An isoleucine on a strand of Bacillus subtilis guanine deaminase marks the site considered here. Like any residue on an accessible strand, it has two things to offer a partner: a side chain to pack against and a backbone that can form hydrogen bonds. A short loop and parts of nearby helices surround it.

The target sequence is: MNHETFLKRAVTLACEGVNAGIGGPFGAVIVKDGAIIAEGQNNVTTSNDPTAHAEVTAIRKACKVLGAYQLDDCILYTSCEPCPMCLGAIYWARPKAVFYAAEHTDAAEAGFDDSFIYKEIDKPAEERTIPFYQVTLTEHLSPFQAWRNFANKKEY

The starting design, a minibinder of 68 residues, is: DEEFEARLRRYRELREEYERLKDTPEADEVLERIVRRQGDIADYLASRAEGDDPEELREAFERFFAAQ

In silico complex, binder last:
Amino acid sequence: MNHETFLKRAVTLACEGVNAGIGGPFGAVIVKDGAIIAEGQNNVTTSNDPTAHAEVTAIRKACKVLGAYQLDDCILYTSCEPCPMCLGAIYWARPKAVFYAAEHTDAAEAGFDDSFIYKEIDKPAEERTIPFYQVTLTEHLSPFQAWRNFANKKEY
Amino acid sequence: DEEFEARLRRYRELREEYERLKDTPEADEVLERIVRRQGDIADYLASRAEGDDPEELREAFERFFAAQ
């Protein structure tokens, strides 16, 4: 089977999700060894979870199925170019590749514009629309010290 | 798990059909059916992961991979 076949499945999932009222027009699949191991649709409004994008949903399901916290040797196919949140999730999941069909401008025209997030990343943290404040704590490094000292840690 | 076995059996039958047709125009439709069956199996295994024995789930998934 080829990349087009799996990418068409992601598109079909997106359409089915809209028609069933599940969420926004986005679908994703994760493939390992030539087989789909997880499917995702947008469930933001049905799960009351702002992070339940198709890609995040598929990643979580794949990890459950594999008993793993990374998706090495997997390929992600998504119906639309990932937003900044999903891009971050994908980098932590570490698939071999990502294939997508629609572009971010197509999503923007449909009412799903995430371009503002890239502009916010470039701003000083306190000047963002959601302002970020650092508070100085003497304990600020203690979690990292605990991690360093934990003998049985699983690095990622 | 009789449900998993039934799904896996139908999937294997479809893979055999594809092998008979893979150099013909009809192969593309069979591929779309294969991909839908893979998704059906993946969704079934995911639903079991929420409430089932991790060892049994791992064995089922290994058999799914072996059927490729």

That isoleucine is target I36. All structures and effects on binding described here come from computation, and none from experiment. The starting design has no reliably predicted position on the target. It serves as the first running best, and each variant is made from the running best and compared with it.

## Variant 1: G39S and F65R

Once G39S in helix 2 and F65R in helix 3 are introduced, the binder is predicted to be neither tighter nor weaker. One mutation adds a small hydroxyl-bearing side chain and the other trades an aromatic ring for a positive charge, but the binder still has no dependable placement. Neither is kept.

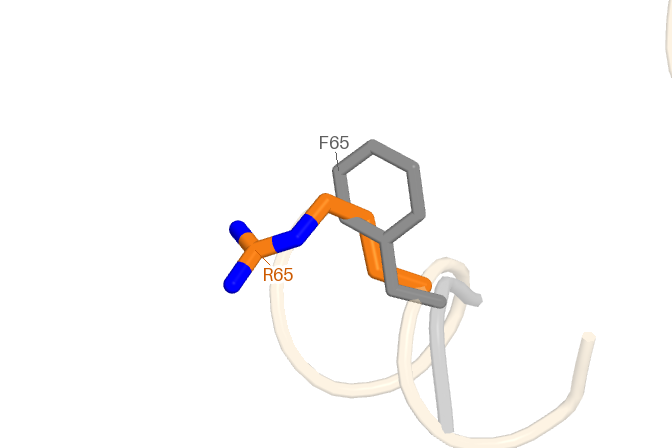
Close-up of F65R with the old binder laid onto the new pose, the old side chain gray and the new one orange; target residues, blue in close-ups, are too distant to be drawn here. Each close-up shows one of several predicted models, with close polar atoms joined by dashes; the discussion ignores those that don't recur across predictions.

## Variant 2: R36D

With R36D, predicted binding remains as poor as in the running best. The mutation reverses a charge on helix 2, yet neither version docks convincingly, so there are no contacts to compare. The binder retains R36.

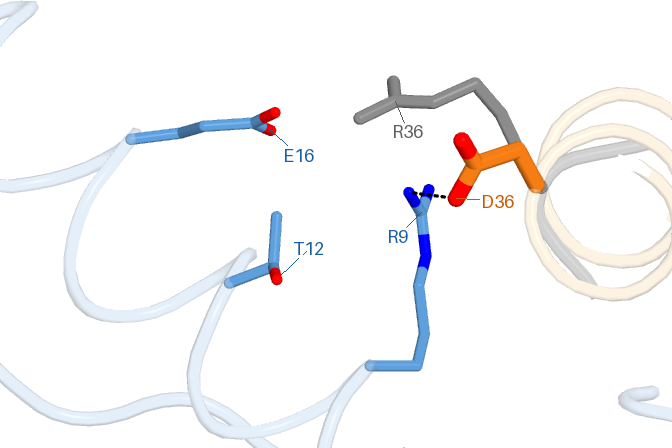
R36D with target residues R9, T12 and E16.

## Variant 3: A42D

From what the model says, A42D likely has no effect on binding. A carboxylate in place of a small nonpolar group on helix 2 leaves the binder's position unresolved, and the mutation is dropped.

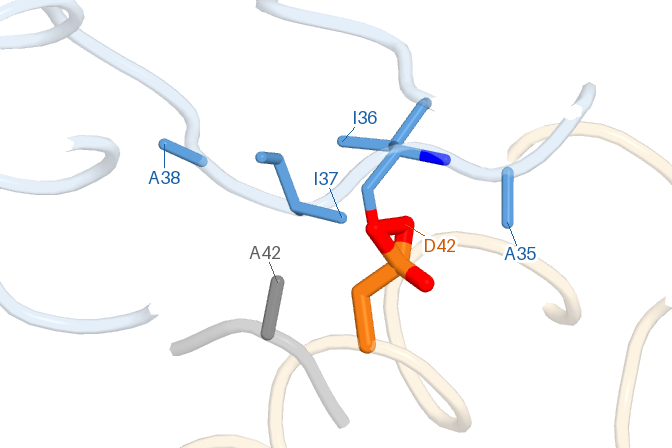
A42D with target residues A35, I36, I37 and A38.

## Variant 4: Q68Y

Q68Y is expected to leave the binder just as poor at binding the target. Tyrosine gives the terminal loop a larger, aromatic surface, but no clear binding mode emerges. The binder keeps Q68.

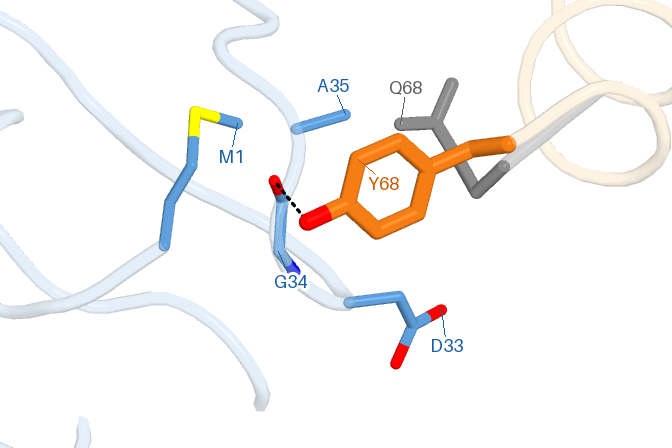
Q68Y with target residues M1, D33, G34 and A35.

## Variant 5: F65R

F65R alone: computed binding holds steady at the same poor level. The starting design remains the running best. Such ties say little about the residues replaced, because a binder with no settled interface cannot reveal the loss of a useful contact.

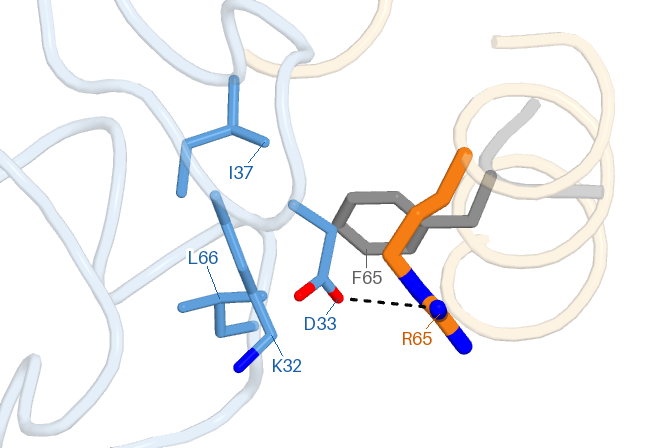
F65R with target residues K32, D33, I37 and L66.

## Variant 6: E2P and F61L

Once E2P and F61L are introduced, the design becomes a far tighter binder in the prediction. It now adopts a defined position, in which L61 of binder helix 3 rests against target V65. Binder P2, at the start of helix 1, makes no consistent contact with the target.

Leucine is smaller than phenylalanine and may fit this nonpolar spot where a rigid ring does not. Proline is well tolerated at the beginning of a helix and could contribute indirectly, so the gain belongs to the pair. Both mutations are carried forward.

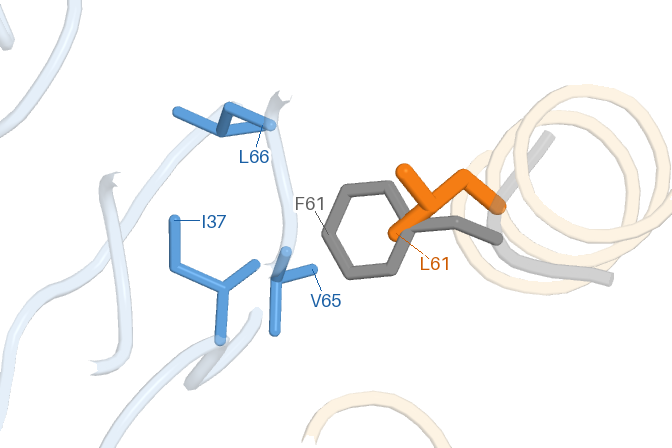
F61L with target residues I37, V65 and L66.

## Variant 7: A42T and L61Y

With A42T and L61Y, predicted binding deteriorates sharply. In the running best, binder A42 lies against target I37 and binder L61 against target V65; the variant can no longer be placed reliably. Both mutations add bulk and a hydroxyl group at nonpolar contacts. The result fits the idea that a ring is unwelcome at binder position 61, although threonine could equally be responsible. Both are discarded.

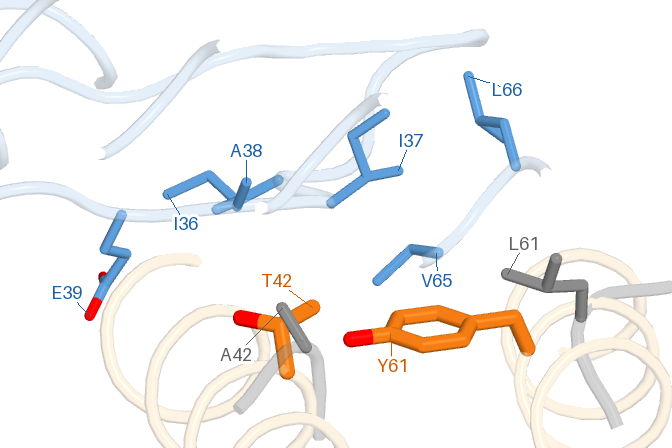
A42T and L61Y with target residues I36, I37, A38, E39, V65 and L66.

## Variant 8: R15I

According to the model, R15I likely enhances binding slightly. Binder R15, in helix 1, only grazes target M1, and the isoleucine has no lasting contact with the target. Elsewhere, binder Q68 gains a hydrogen bond to the backbone of target D33 and gives up its packing against target A35. The contacts at the mutated position do not explain the gain, which may reflect a small shift in how the binder sits. R15I joins the running best.

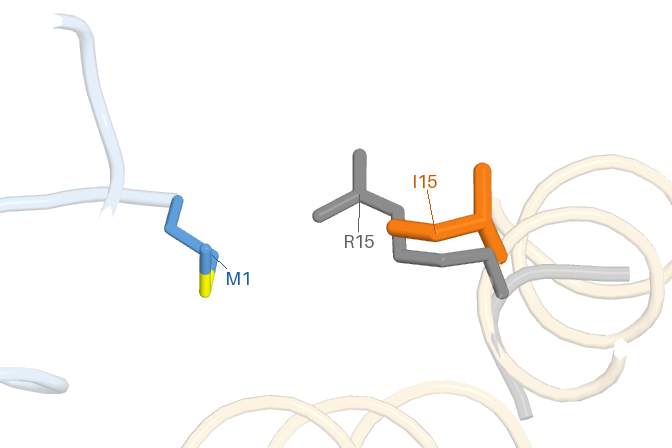
R15I with target residue M1.

## Variant 9: F65R

F65R, made in the present running best, is predicted to render the binder far less potent at binding the target. Binder F65 lies across target K32, D33, A35 and I37, whereas the arginine variant has no trustworthy docking. The ring probably covers the nonpolar parts of these residues in a way that a flexible, charged side chain cannot. The mutation that made no difference in variant 5 now has an interface to disrupt, and it is rejected.

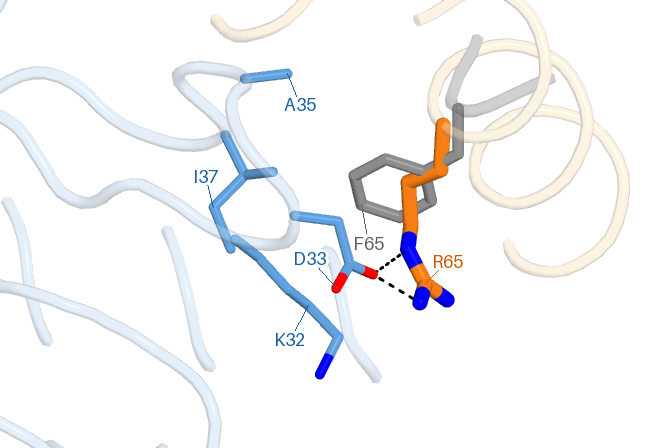
F65R with target residues K32, D33, A35 and I37.

## Variant 10: R36K and F65H

R36K with F65H: computed binding falls far below that of the running best. Before the change, binder R36 forms a salt bridge with target E16 while lying near the like charge of target R9, and binder F65 covers the patch around target A35 and I37. Afterward, the binder's placement is uncertain.

Lysine preserves the charge but alters reach and hydrogen bonding, while histidine preserves a ring but is smaller and more polar. Either difference could matter, and neither mutation is kept.

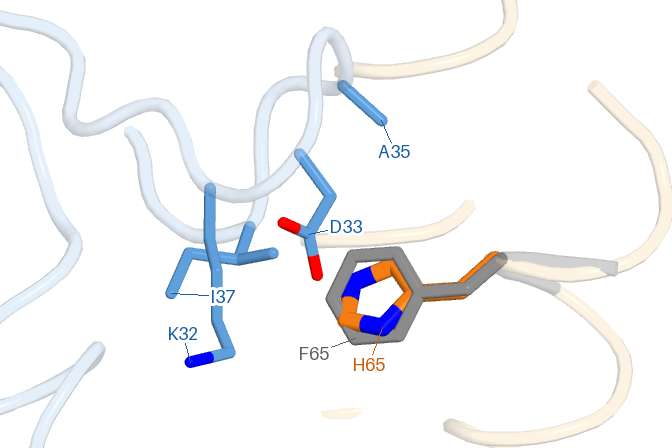
F65H with target residues K32, D33, A35 and I37.

## Variant 11: A42W

Once A42W is introduced, the modelled binder becomes far weaker. The methyl group of binder A42 fits against target I36 and I37, and with tryptophan the defined binding mode disappears. An alanine in direct contact often marks a close approach between two backbones, so the large ring probably forces helix 2 away from the strand. Alanine stays.

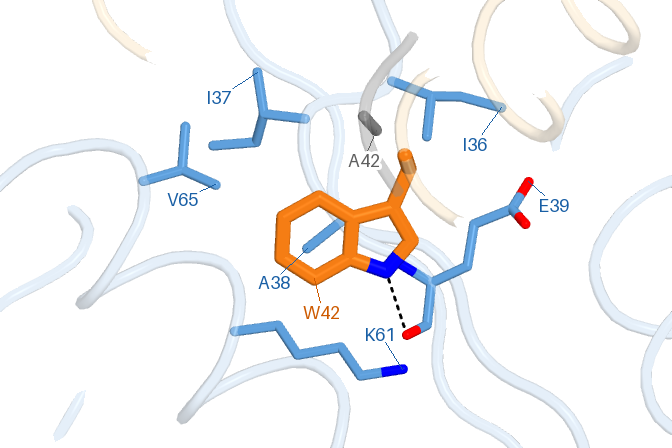
A42W with target residues I36, I37, A38, E39, K61 and V65.

## Variant 12: Q68A

With Q68A, predicted binding deteriorates relative to the running best. Binder Q68 hydrogen bonds to the backbone of target D33 and A35, while alanine, lacking the side-chain amide, holds no steady contact.

The change also spreads. Binder V35 gains a contact with target T5, but binder Q38 and L61 lose their packing against target I36 and L66, respectively, and binder E50 loses its salt bridge to target K64. The terminal glutamine may therefore help to seat the whole binder, and it is retained.

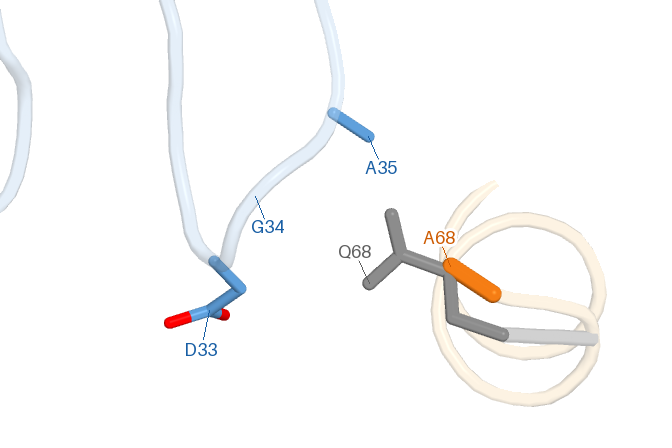
Q68A with target residues D33, G34 and A35.

## Variant 13: V35S and F65Y

From what the model says, V35S with F65Y likely diminishes binding greatly. In the running best, V35 of binder helix 2 leans on target F6 and R9, and binder F65 on target K32, D33, A35 and I37. The variant finds no convincing position. Serine removes nonpolar surface, and tyrosine adds a hydroxyl that may lack room or a partner. Their effects cannot be separated, and both are dropped.

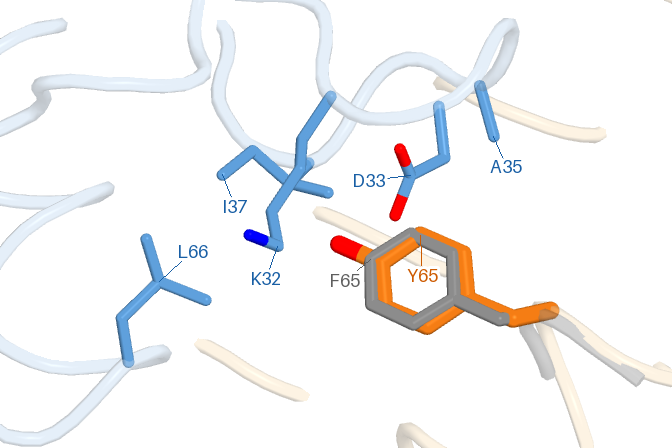
F65Y with target residues K32, D33, A35, I37 and L66.

## Variant 14: Q38F

Q38F is expected to make the binder far less potent at binding the target. Binder Q38, in helix 2, hydrogen bonds to the backbone of target G34 and I36 and also nestles against target A35 and I36. With phenylalanine, no reliable complex is predicted. A phenyl ring cannot replace the amide's hydrogen bonds, and its bulk may crowd the strand as well. Glutamine stays.

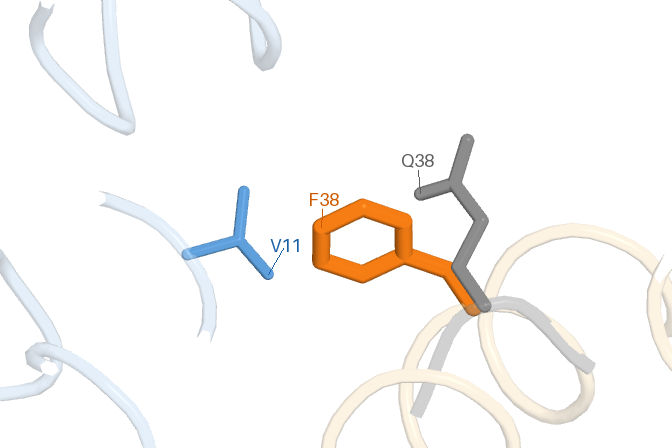
Q38F, with the old binder laid onto the new pose and target residue V11 drawn.

## Variant 15: F64Y

F64Y: predicted binding improves over the running best. Binder F64, in helix 3, sits against target A35. Tyrosine preserves that contact and adds a hydrogen bond to the backbone of target I36, while binder V35 gains a contact with target T5.

The likely lesson is that a hydroxyl pays when the existing ring already points toward an available backbone group, because a polar bond is then added at no cost in packing. F64Y is carried forward.

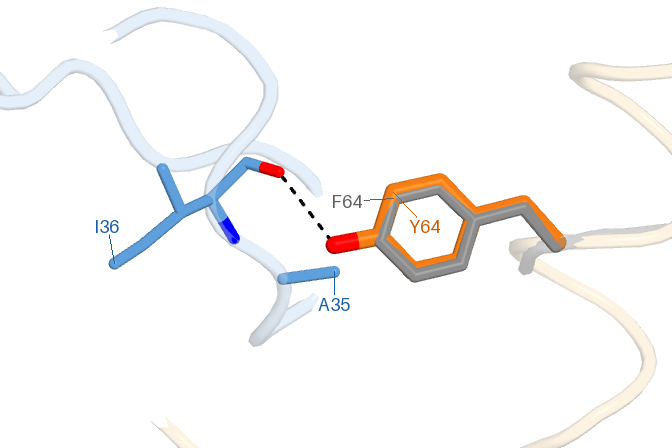
F64Y with target residues A35 and I36.

## Variant 16: G39M and L57V

Once G39M and L57V are introduced, the binder is computed to be far weaker. Binder G39 only brushes target I36 and E39, and L57 of binder helix 3 presses on target V65; after mutation the docking becomes unreliable. Methionine may need more room than glycine leaves, and valine, which is shorter than leucine and less suited to a helix, may fail to reach its partner. The cause is not isolated, and neither is kept.

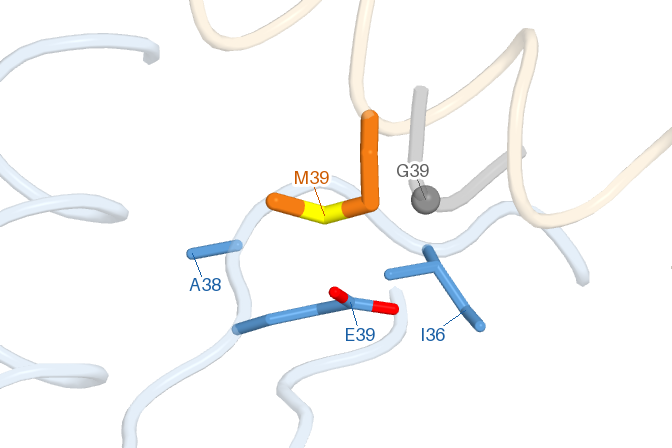
G39M with target residues I36, A38 and E39.

## Variant 17: Q38F

With Q38F made alongside binder Y64, predicted binding again deteriorates severely. The glutamine's hydrogen bonds to the backbone of target G34 and I36 are removed, and the binder once more lacks a settled position. The tyrosine's bond to the same strand apparently cannot stand in for them. The running best is unchanged.

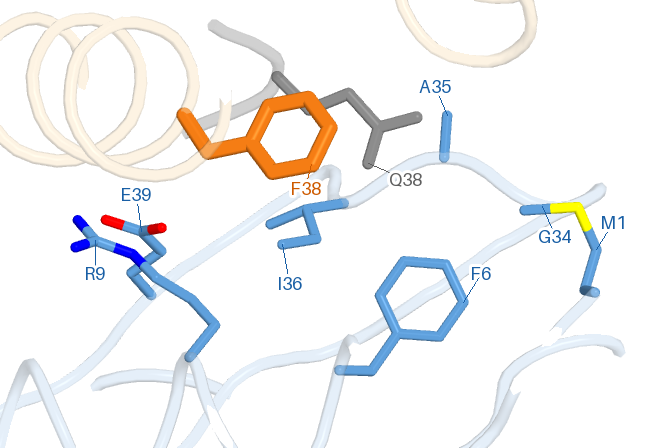
Q38F with target residues M1, F6, R9, G34, A35, I36 and E39.

## Variant 18: F65R

According to the model, F65R now likely diminishes binding only slightly. Binder R65 keeps the packing against target K32, though it brings like charges together, and forms a salt bridge with target D33. The ring's contacts with target A35 and I37 are lost, as are those of binder L57 with target V65 and binder L61 with target L66. Binder Y64 gains packing against target I36, and binder Q68 shifts from target D33 to G34.

This design differs from variant 9 only by F64Y, which suggests that the tyrosine holds the binder in place well enough to soften the loss. Phenylalanine is still favored and is retained.

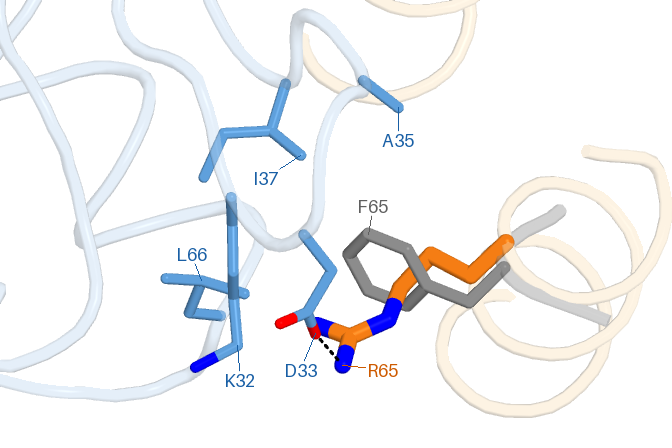
F65R with target residues K32, D33, A35, I37 and L66.

## The resulting design

The overall best is variant 15, which carries E2P, R15I, F61L and F64Y. It is predicted to bind far better than the starting design, and its interface is modelled with moderate confidence.

Its sequence is: DPEFEARLRRYRELIEEYERLKDTPEADEVLERIVRRQGDIADYLASRAEGDDPEELREALERYFAAQ

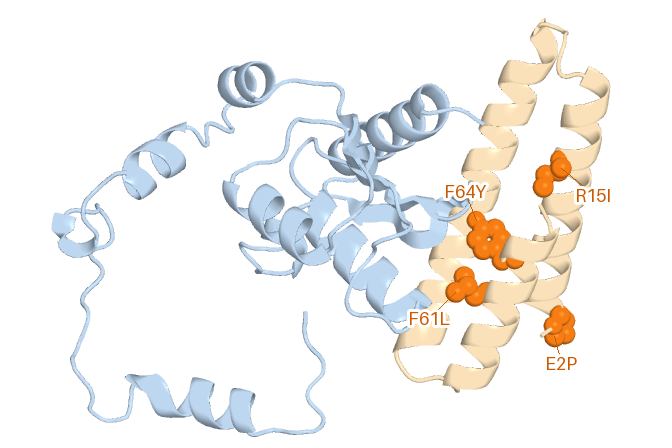
The whole final complex, with the target pale blue, the binder pale orange and the side chains that differ from the start as orange spheres.

The predictions favor a binder that engages both the backbone and the side chains of the target from D33 to I37. Glutamine at binder position 38, tyrosine at 64 and glutamine at 68 supply the hydrogen bonds to that backbone. A small alanine at binder position 42 and phenylalanine at 65 supply close nonpolar packing.

Aliphatic side chains extend the modelled interface. Binder L45, L57 and L61 gather on target V65, next to a salt bridge between binder E50 and target K64. Binder L31, I34 and V35 meet target M1, with V35 also reaching target T5, F6 and R9. Several of these positions are supported by contacts alone, having never been mutated.

The predictions argue most directly against phenylalanine at binder position 38, tryptophan at 42, alanine at 68 and arginine at 65, although the cost of that arginine depends on the rest of the interface. Evidence from paired mutations, which is less certain, also discourages an aromatic ring at binder position 61, a polar ring at 65, added bulk at 39 and smaller side chains at 35 or 57.